The starting design is a helical minibinder of 82 residues, modelled with its first and third helices lying against its target, an HTH tetR-type domain-containing protein.

Target sequence: MPDLDALPLRERKKIQTGLRIFRTAIRLFTERDFDQVSVAEIAAAAEVSKMTVFNYFPSKEDLVMGPMEQHLDEPARVVRERAPGTSAVVALREHFTAALERFDPASGLNDDGTVLDVVRLIHRTPALALRATHGYDRVASSLLAAELLAQDPAHDELTARVATAQLLSARVALITGNHRRMLAGERAADALPAALDEARRAFALLEHGLGDYCAAVAAPASDGAGAA

Starting design: MNSVLFFAWQGYLFKKLIDMMKKALESVPPDLIDPEDLEEFNKLLEEFDRYMRNHEYDKLEEVIDKIIDKFREIIRKVKKKQ

Computed backbone of the complex, before any changes:
Amino acid sequence: MPDLDALPLRERKKIQTGLRIFRTAIRLFTERDFDQVSVAEIAAAAEVSKMTVFNYFPSKEDLVMGPMEQHLDEPARVVRERAPGTSAVVALREHFTAALERFDPASGLNDDGTVLDVVRLIHRTPALALRATHGYDRVASSLLAAELLAQDPAHDELTARVATAQLLSARVALITGNHRRMLAGERAADALPAALDEARRAFALLEHGLGDYCAAVAAPASDGAGAA
Amino acid sequence: MNSVLFFAWQGYLFKKLIDMMKKALESVPPDLIDPEDLEEFNKLLEEFDRYMRNHEYDKLEEVIDKIIDKFREIIRKVKKKQ
């Protein structure tokens, strides 16, 4: 364990450098086209080497997508950490509704200029749009399905897969609609009542089909962590 | 840039630093770590997570520094026991 005492201080300084690279990259990409800005130009503008940029961001796409992809486990985490007696659908509805009320960019209901510039950048850039659609959905889907299966008393893999597809597709539909409102120039605060109504309606459709799925695990702890 | 994107990324990077410190503590023999120090360390981690959930981003830099300080205190005490 050599020099563990100094390790977090060095890492904290590396974080400052990574954040500078990120800010520089987003500025350059939004001012110019994604394909027109090289990693070398980003490195020069951030006053670091090209190797340093790759140490923080393994690919050019990571300079945009990396921060957005750190939330891929969030639906699974919400289910895992839900209050006892709460179904998976209700837990995810409440979490999404709270994100709307906070104007969390992950909900799509955020009108910050830089957020919108990045949304536009992704939509107009085929490599980024593809990664946002397929990579994001696959990772989030796998993590949520595994969590639902773990929570399901019957351990029914088909039910976990179908529920995952329904929950994530509803979330994508809501986020996409919110992005459309913001890109059209609506202010997030003005759109909030409609966004809340749409979320309640979308999750209500799922509650009719899924009911109390994953609600049953709250009560019996018959031996230590219950029978499990 | 005072963007929510900047703060979300900062929080992610701080979480990676926290995971690094947690892994380092897991590599230390448990009997060398004062349980009270470990409890305080874990409480600071819970504060960090709460600030992230509640979008209290202005508190992230202070709490990460407290976490680092506590980690370093634990490591120094472990070194003295060896």

The binder's first helix lays hydrophobic side chains along the target's Pro8, Ile15, Leu19 and Phe22. Its third helix brings Glu61 and Asp65 to the target's Arg12, and Arg72 and Arg76 to the target's Asp5. Every structure here, and every verdict on binding, comes from computation and not from measurement. Each design makes substitutions in the baseline, the best binder so far, and is compared with it.

The first design makes Leu13Phe, which is favored by the calculation. Leucine, in the binder's first helix, touches the target's Ile15 and Leu19. Phenylalanine keeps both and extends to Gly18, Tyr56 and Phe57. A glycine leaves room on a helix surface, and the ring probably benefits from filling that room beside aromatic neighbors. Phe13 enters the baseline.

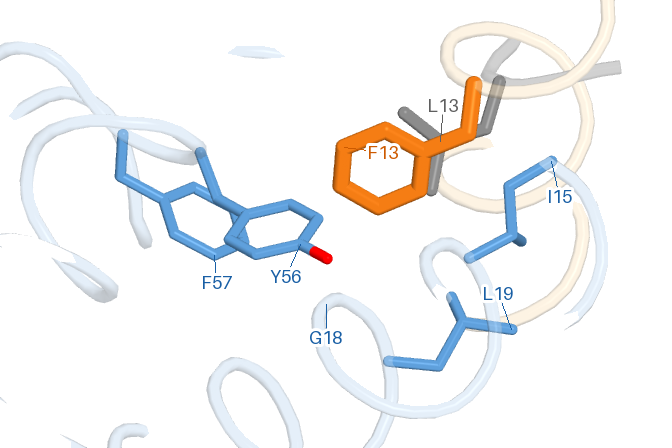
Leu13Phe with the target's Ile15, Gly18, Leu19, Tyr56 and Phe57; the old side chain is gray, the new one orange and the target's residues blue. The close-ups each come from a single predicted structure, whose polar contacts are dashed; a bond that most other predictions lack is treated as absent in the text.

Next door, Tyr12Ile is predicted to be helpful. Tyrosine meets only the target's Gln70, whereas isoleucine also rests against Pro67. The binder's Ala8 reaches that proline too, and its Trp9 gains a hydrogen bond to the backbone of the target's Leu63. The compact side chain may let this stretch of helix settle more closely. Ile12 is carried forward.

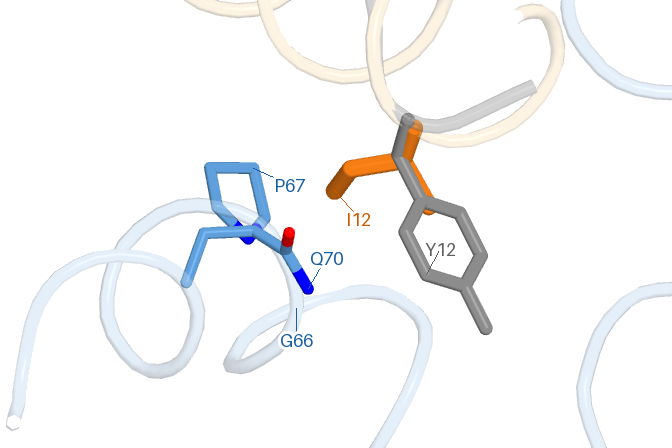
Tyr12Ile beside the target's Gly66, Pro67 and Gln70.

A design combining Met20Lys and Phe71Tyr is neither favored nor disfavored. Lys20, in the first helix, preserves methionine's contact with the target's Glu11 and adds a salt bridge, but it also approaches the target's positively charged Lys14. Tyr71, in the third helix, stays on the target's Pro8 and adds contact with Leu4, including a hydrogen bond to its backbone. These polar additions bring no net predicted gain, and neither substitution is kept.

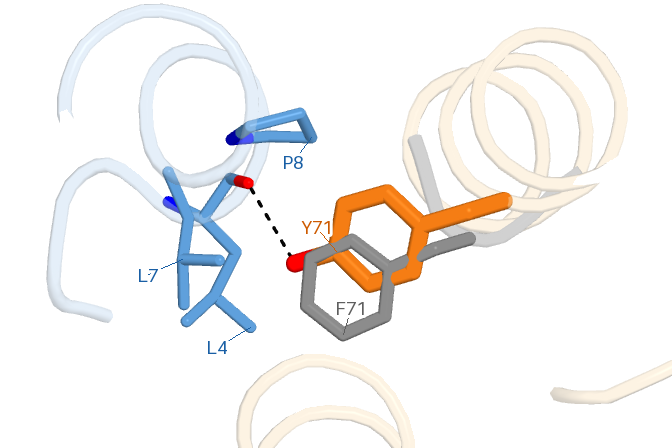
Phe71Tyr with the target's Leu4, Leu7 and Pro8.

Met1Gly leaves the prediction about where it was. Although the binder's first residue lies against the target's Arg23 in the starting model, it has no lasting contact in the current baseline, and glycine makes none either. There seems to be little to lose at this end of the chain. The baseline stands.

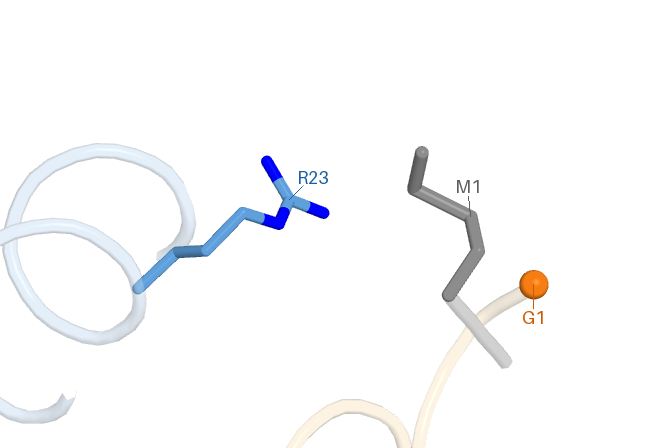
Met1Gly and the target's Arg23.

Leu17Met, in the first helix, is predicted to be harmless. Leucine lies against the target's Pro8, Glu11 and Arg12, and methionine holds on to Pro8 and Glu11 while losing Arg12. A flexible hydrophobic chain apparently serves about as well as a branched one here, and Leu17 stays.

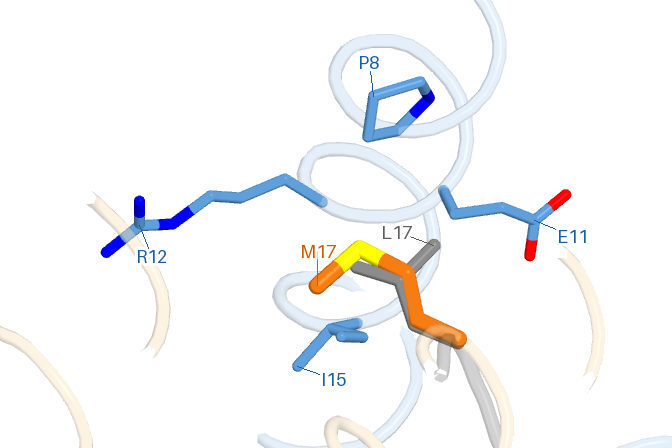
Leu17Met among the target's Pro8, Glu11, Arg12 and Ile15.

With Phe71His, the calculation shows no real preference. The smaller, more polar ring touches the target's Pro8, as phenylalanine does. Nearby, the salt bridge to the target's Asp5 passes from the binder's Arg72 to its Lys79. Together with the earlier tyrosine, this suggests that the proline accepts several kinds of ring. The baseline keeps Phe71.

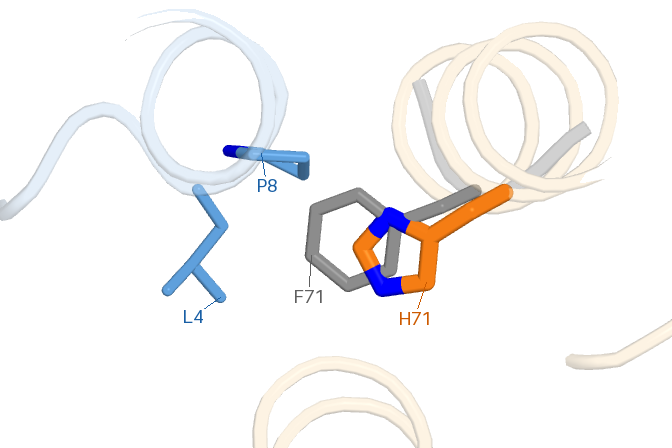
Phe71His near the target's Leu4 and Pro8.

The substitution Leu5Val makes little predicted difference. Near the start of the first helix, leucine sits among the target's Phe22, Thr114, Val115 and Val118. The shorter valine no longer reaches Val118 but retains the others, which appears to be enough. It is not adopted.

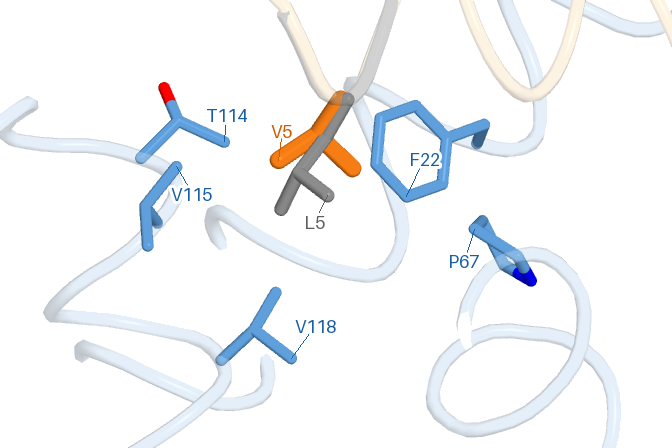
Leu5Val with the target's Phe22, Pro67, Thr114, Val115 and Val118.

Pairing Met20Lys with Lys81Arg is neutral in the calculation. Lys20 again forms a salt bridge with the target's Glu11 while lying near its Lys14, so attraction and repulsion may offset each other. Position 81, at the end of the third helix, stays clear of the target with either basic residue. The baseline is unchanged.

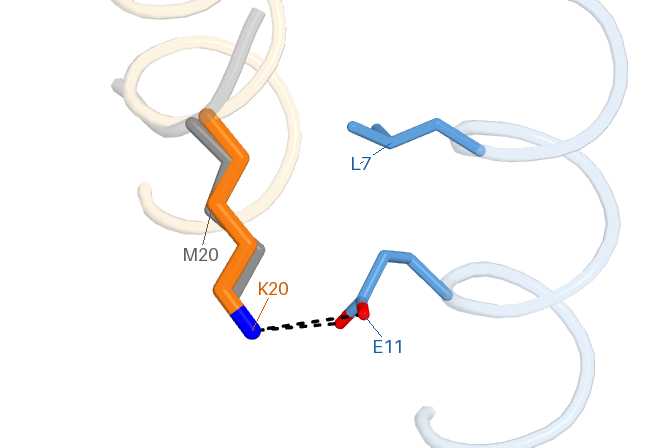
Met20Lys beside the target's Leu7 and Glu11.

In the third helix, Arg72Ile is predicted to be harmless. Arginine forms a salt bridge with the target's Asp5, donates a hydrogen bond to its backbone and lies across Pro8 and Leu9. Isoleucine gives up the polar interactions but touches all of these residues. Meanwhile the binder's Lys79 pairs with Asp5 and its Ile68 reaches the target's Leu9, which may make up for the loss. With no advantage to isoleucine, Arg72 remains.

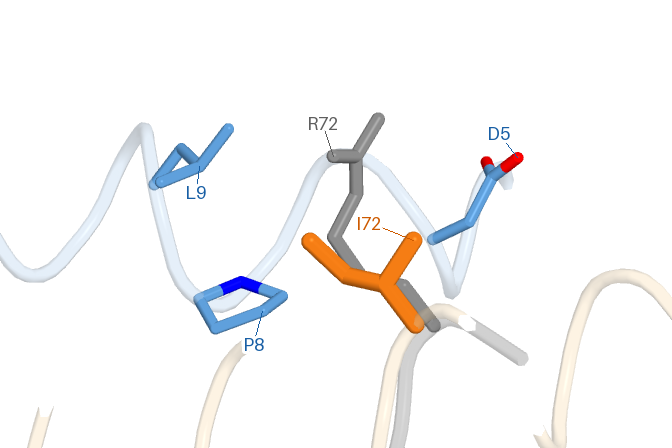
Arg72Ile against the target's Asp5, Pro8 and Leu9.

Met1Glu and Leu5Val together come out about level with the baseline. Glutamate at the binder's tip finds no regular partner on the target, just as methionine finds none. Val5 repeats its earlier pattern, keeping the target's Phe22, Thr114 and Val115 and falling short of Val118. Neither is carried forward.

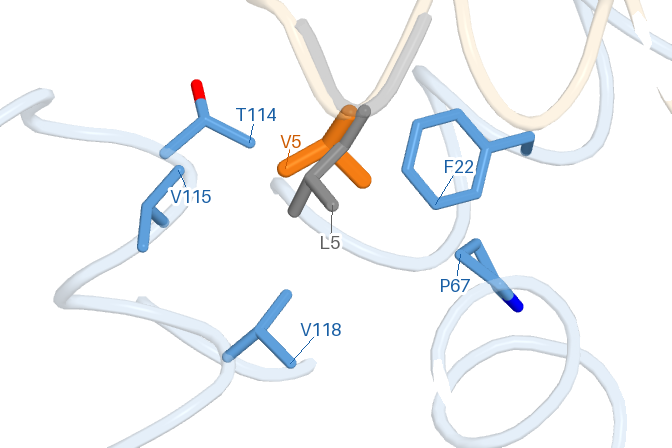
Leu5Val shown with the target's Phe22, Pro67, Thr114, Val115 and Val118.

Phe13Ile is strongly disfavored by the calculation. Where the ring spans the target's Ile15, Gly18, Leu19, Tyr56 and Phe57, isoleucine touches only Ile15, missing even the Leu19 contact of the original leucine. Salt bridges gained elsewhere, from the binder's Arg53 to the target's Glu81 and from Lys79 to the target's Asp5 in place of Arg72's, do not compensate. Hydrophobicity alone seems insufficient: the site appears to reward reach and a flat face, which a side chain branched close to the backbone lacks. Phe13 is retained.

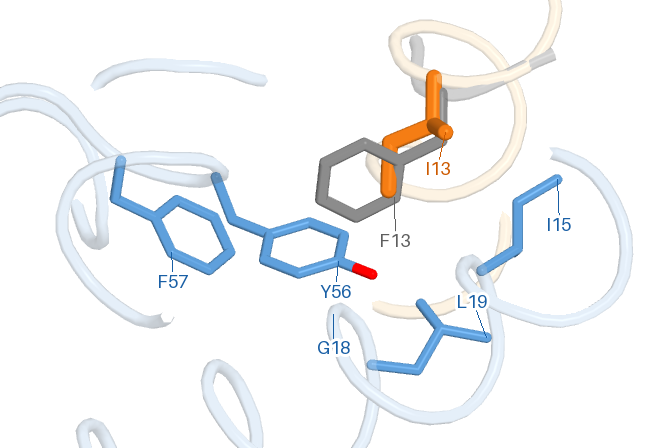
Phe13Ile with the target's Ile15, Gly18, Leu19, Tyr56 and Phe57.

On its own, Met20Lys is predicted to be neither helpful nor harmful. The salt bridge to the target's Glu11 forms, this time without a close approach to Lys14, so repulsion cannot be the whole explanation for the earlier results. The binder's Leu17 and Ile68 lose contact with the target's Arg12, and a surface ion pair may in any case be worth little in competition with water. The baseline holds.

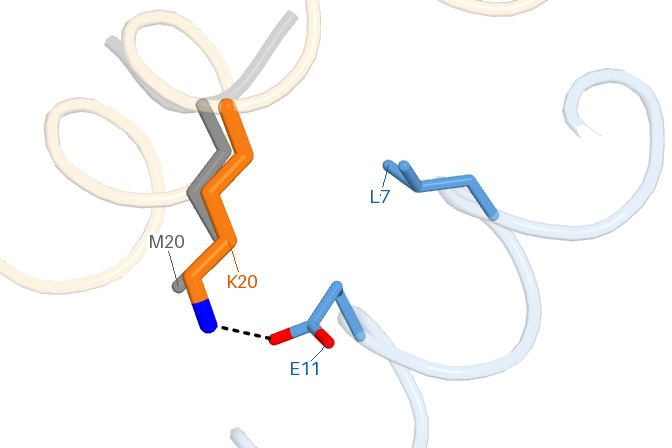
Met20Lys and the target's Leu7 and Glu11.

The design joining Trp9Met to Met20Lys is favored by the calculation. Tryptophan, in the first helix, contacts the target's Phe22, Phe57, Asp62, Leu63, Gly66 and Pro67, and hydrogen-bonds to the Leu63 backbone. Methionine keeps Phe22, Phe57 and Pro67, adds Leu19 and gives up the rest. Lys20 once more pairs with the target's Glu11, close to Lys14.

Because Met20Lys alone is neutral on the same baseline, the gain probably comes from Met9, though that substitution is never tried without Lys20. The contacts do not readily explain the result, since methionine makes fewer of them; its flexible chain may simply fit better near the binder's Phe13. Both substitutions join the baseline.

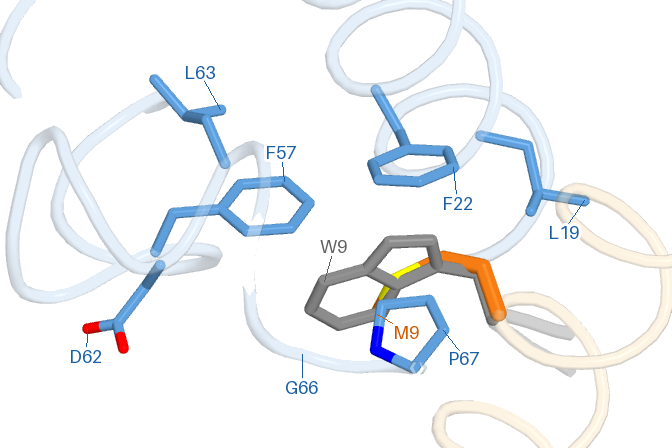
Trp9Met among the target's Leu19, Phe22, Phe57, Asp62, Leu63, Gly66 and Pro67.

Phe14Tyr with Ile75Val has no appreciable predicted effect. In the first helix, tyrosine leans on the target's Ile15 as phenylalanine does. In the third, valine covers the target's Leu4 and Asp5 as isoleucine does. Both conservative substitutions preserve their partners, and neither is kept.

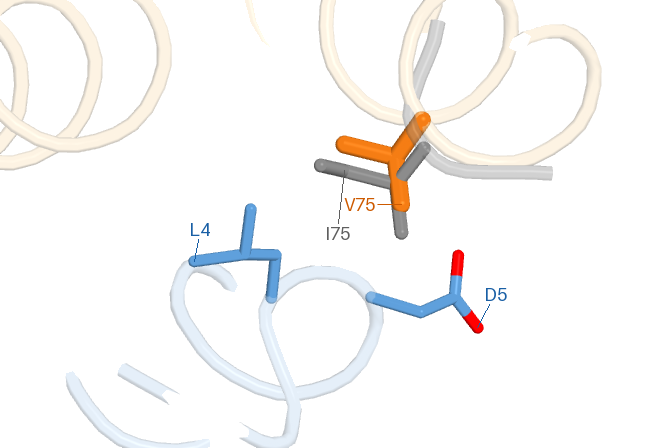
Ile75Val beside the target's Leu4 and Asp5.

Taken alone, Phe14Tyr is predicted to be harmless. The ring still meets the target's Ile15, and the added hydroxyl finds no hydrogen-bond partner on the target. This makes it unlikely that the preceding pair concealed a gain canceled by a loss. Phe14 stays.

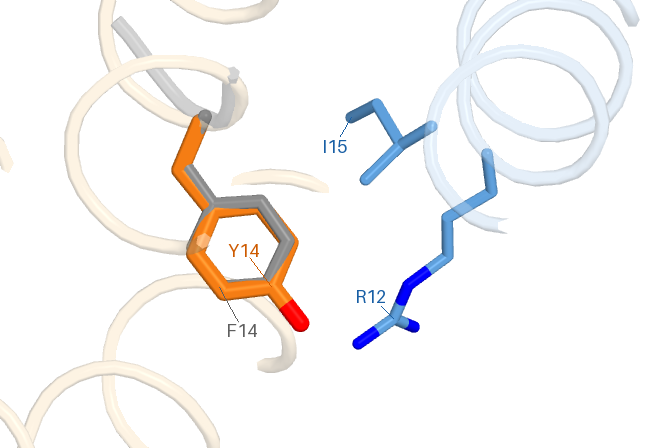
Phe14Tyr near the target's Arg12 and Ile15.

Glu61Gln, in the third helix, is disfavored by the calculation. Glutamate forms a salt bridge with the target's Arg12, while glutamine, similar in size but uncharged, makes no lasting contact. Other contacts shift as well, including the loss of the binder's Leu17 from the target's Pro8 and of the hydrogen bond from Arg72 to the target's Asp5 backbone. The negative charge probably helps hold this helix in place, and Glu61 is retained.

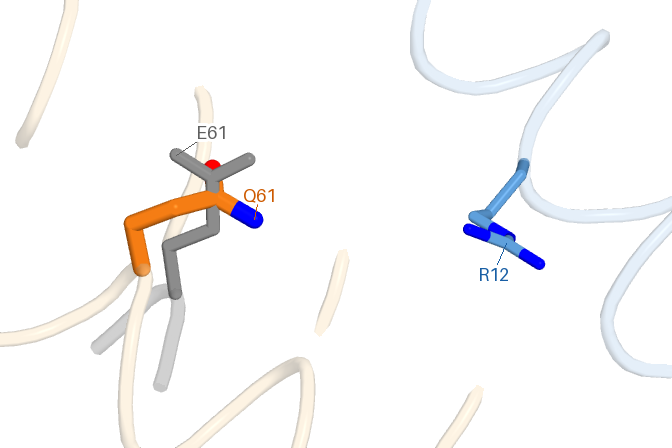
Glu61Gln opposite the target's Arg12.

The best design overall therefore carries Trp9Met, Tyr12Ile, Leu13Phe and Met20Lys. The calculation favors it over the starting design by a large margin and models its interface with confidence.

Final design: MNSVLFFAMQGIFFKKLIDKMKKALESVPPDLIDPEDLEEFNKLLEEFDRYMRNHEYDKLEEVIDKIIDKFREIIRKVKKKQ

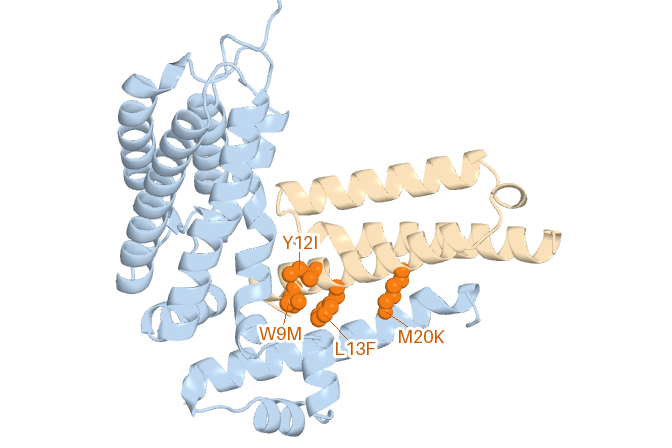
The whole final complex, with the target pale blue, the binder pale orange and the side chains that differ from the start as orange spheres.

For this target, the predictions favor a well-fitted hydrophobic face on the binder's first helix. Position 13 does best with an aromatic ring reaching across the target's Ile15, Gly18 and Leu19 to Tyr56 and Phe57. Position 12 prefers compact isoleucine to tyrosine against the target's Pro67 and Gln70. At position 9, flexible methionine, tested alongside Lys20, appears to suit the target's Leu19, Phe22, Phe57 and Pro67 better than tryptophan. On the third helix, the predictions favor an acidic residue at position 61, facing the target's Arg12.

Binder positions 5, 14, 17, 71 and 75 tolerate the similar side chains tried, position 72 accepts isoleucine, and positions 1 and 81 seem to contribute little. A salt bridge from position 20 brings no predicted gain by itself. The substitutions to avoid, by these calculations, are those that neutralize Glu61 and, above all, those that replace the ring at position 13 with a short, branched side chain such as isoleucine.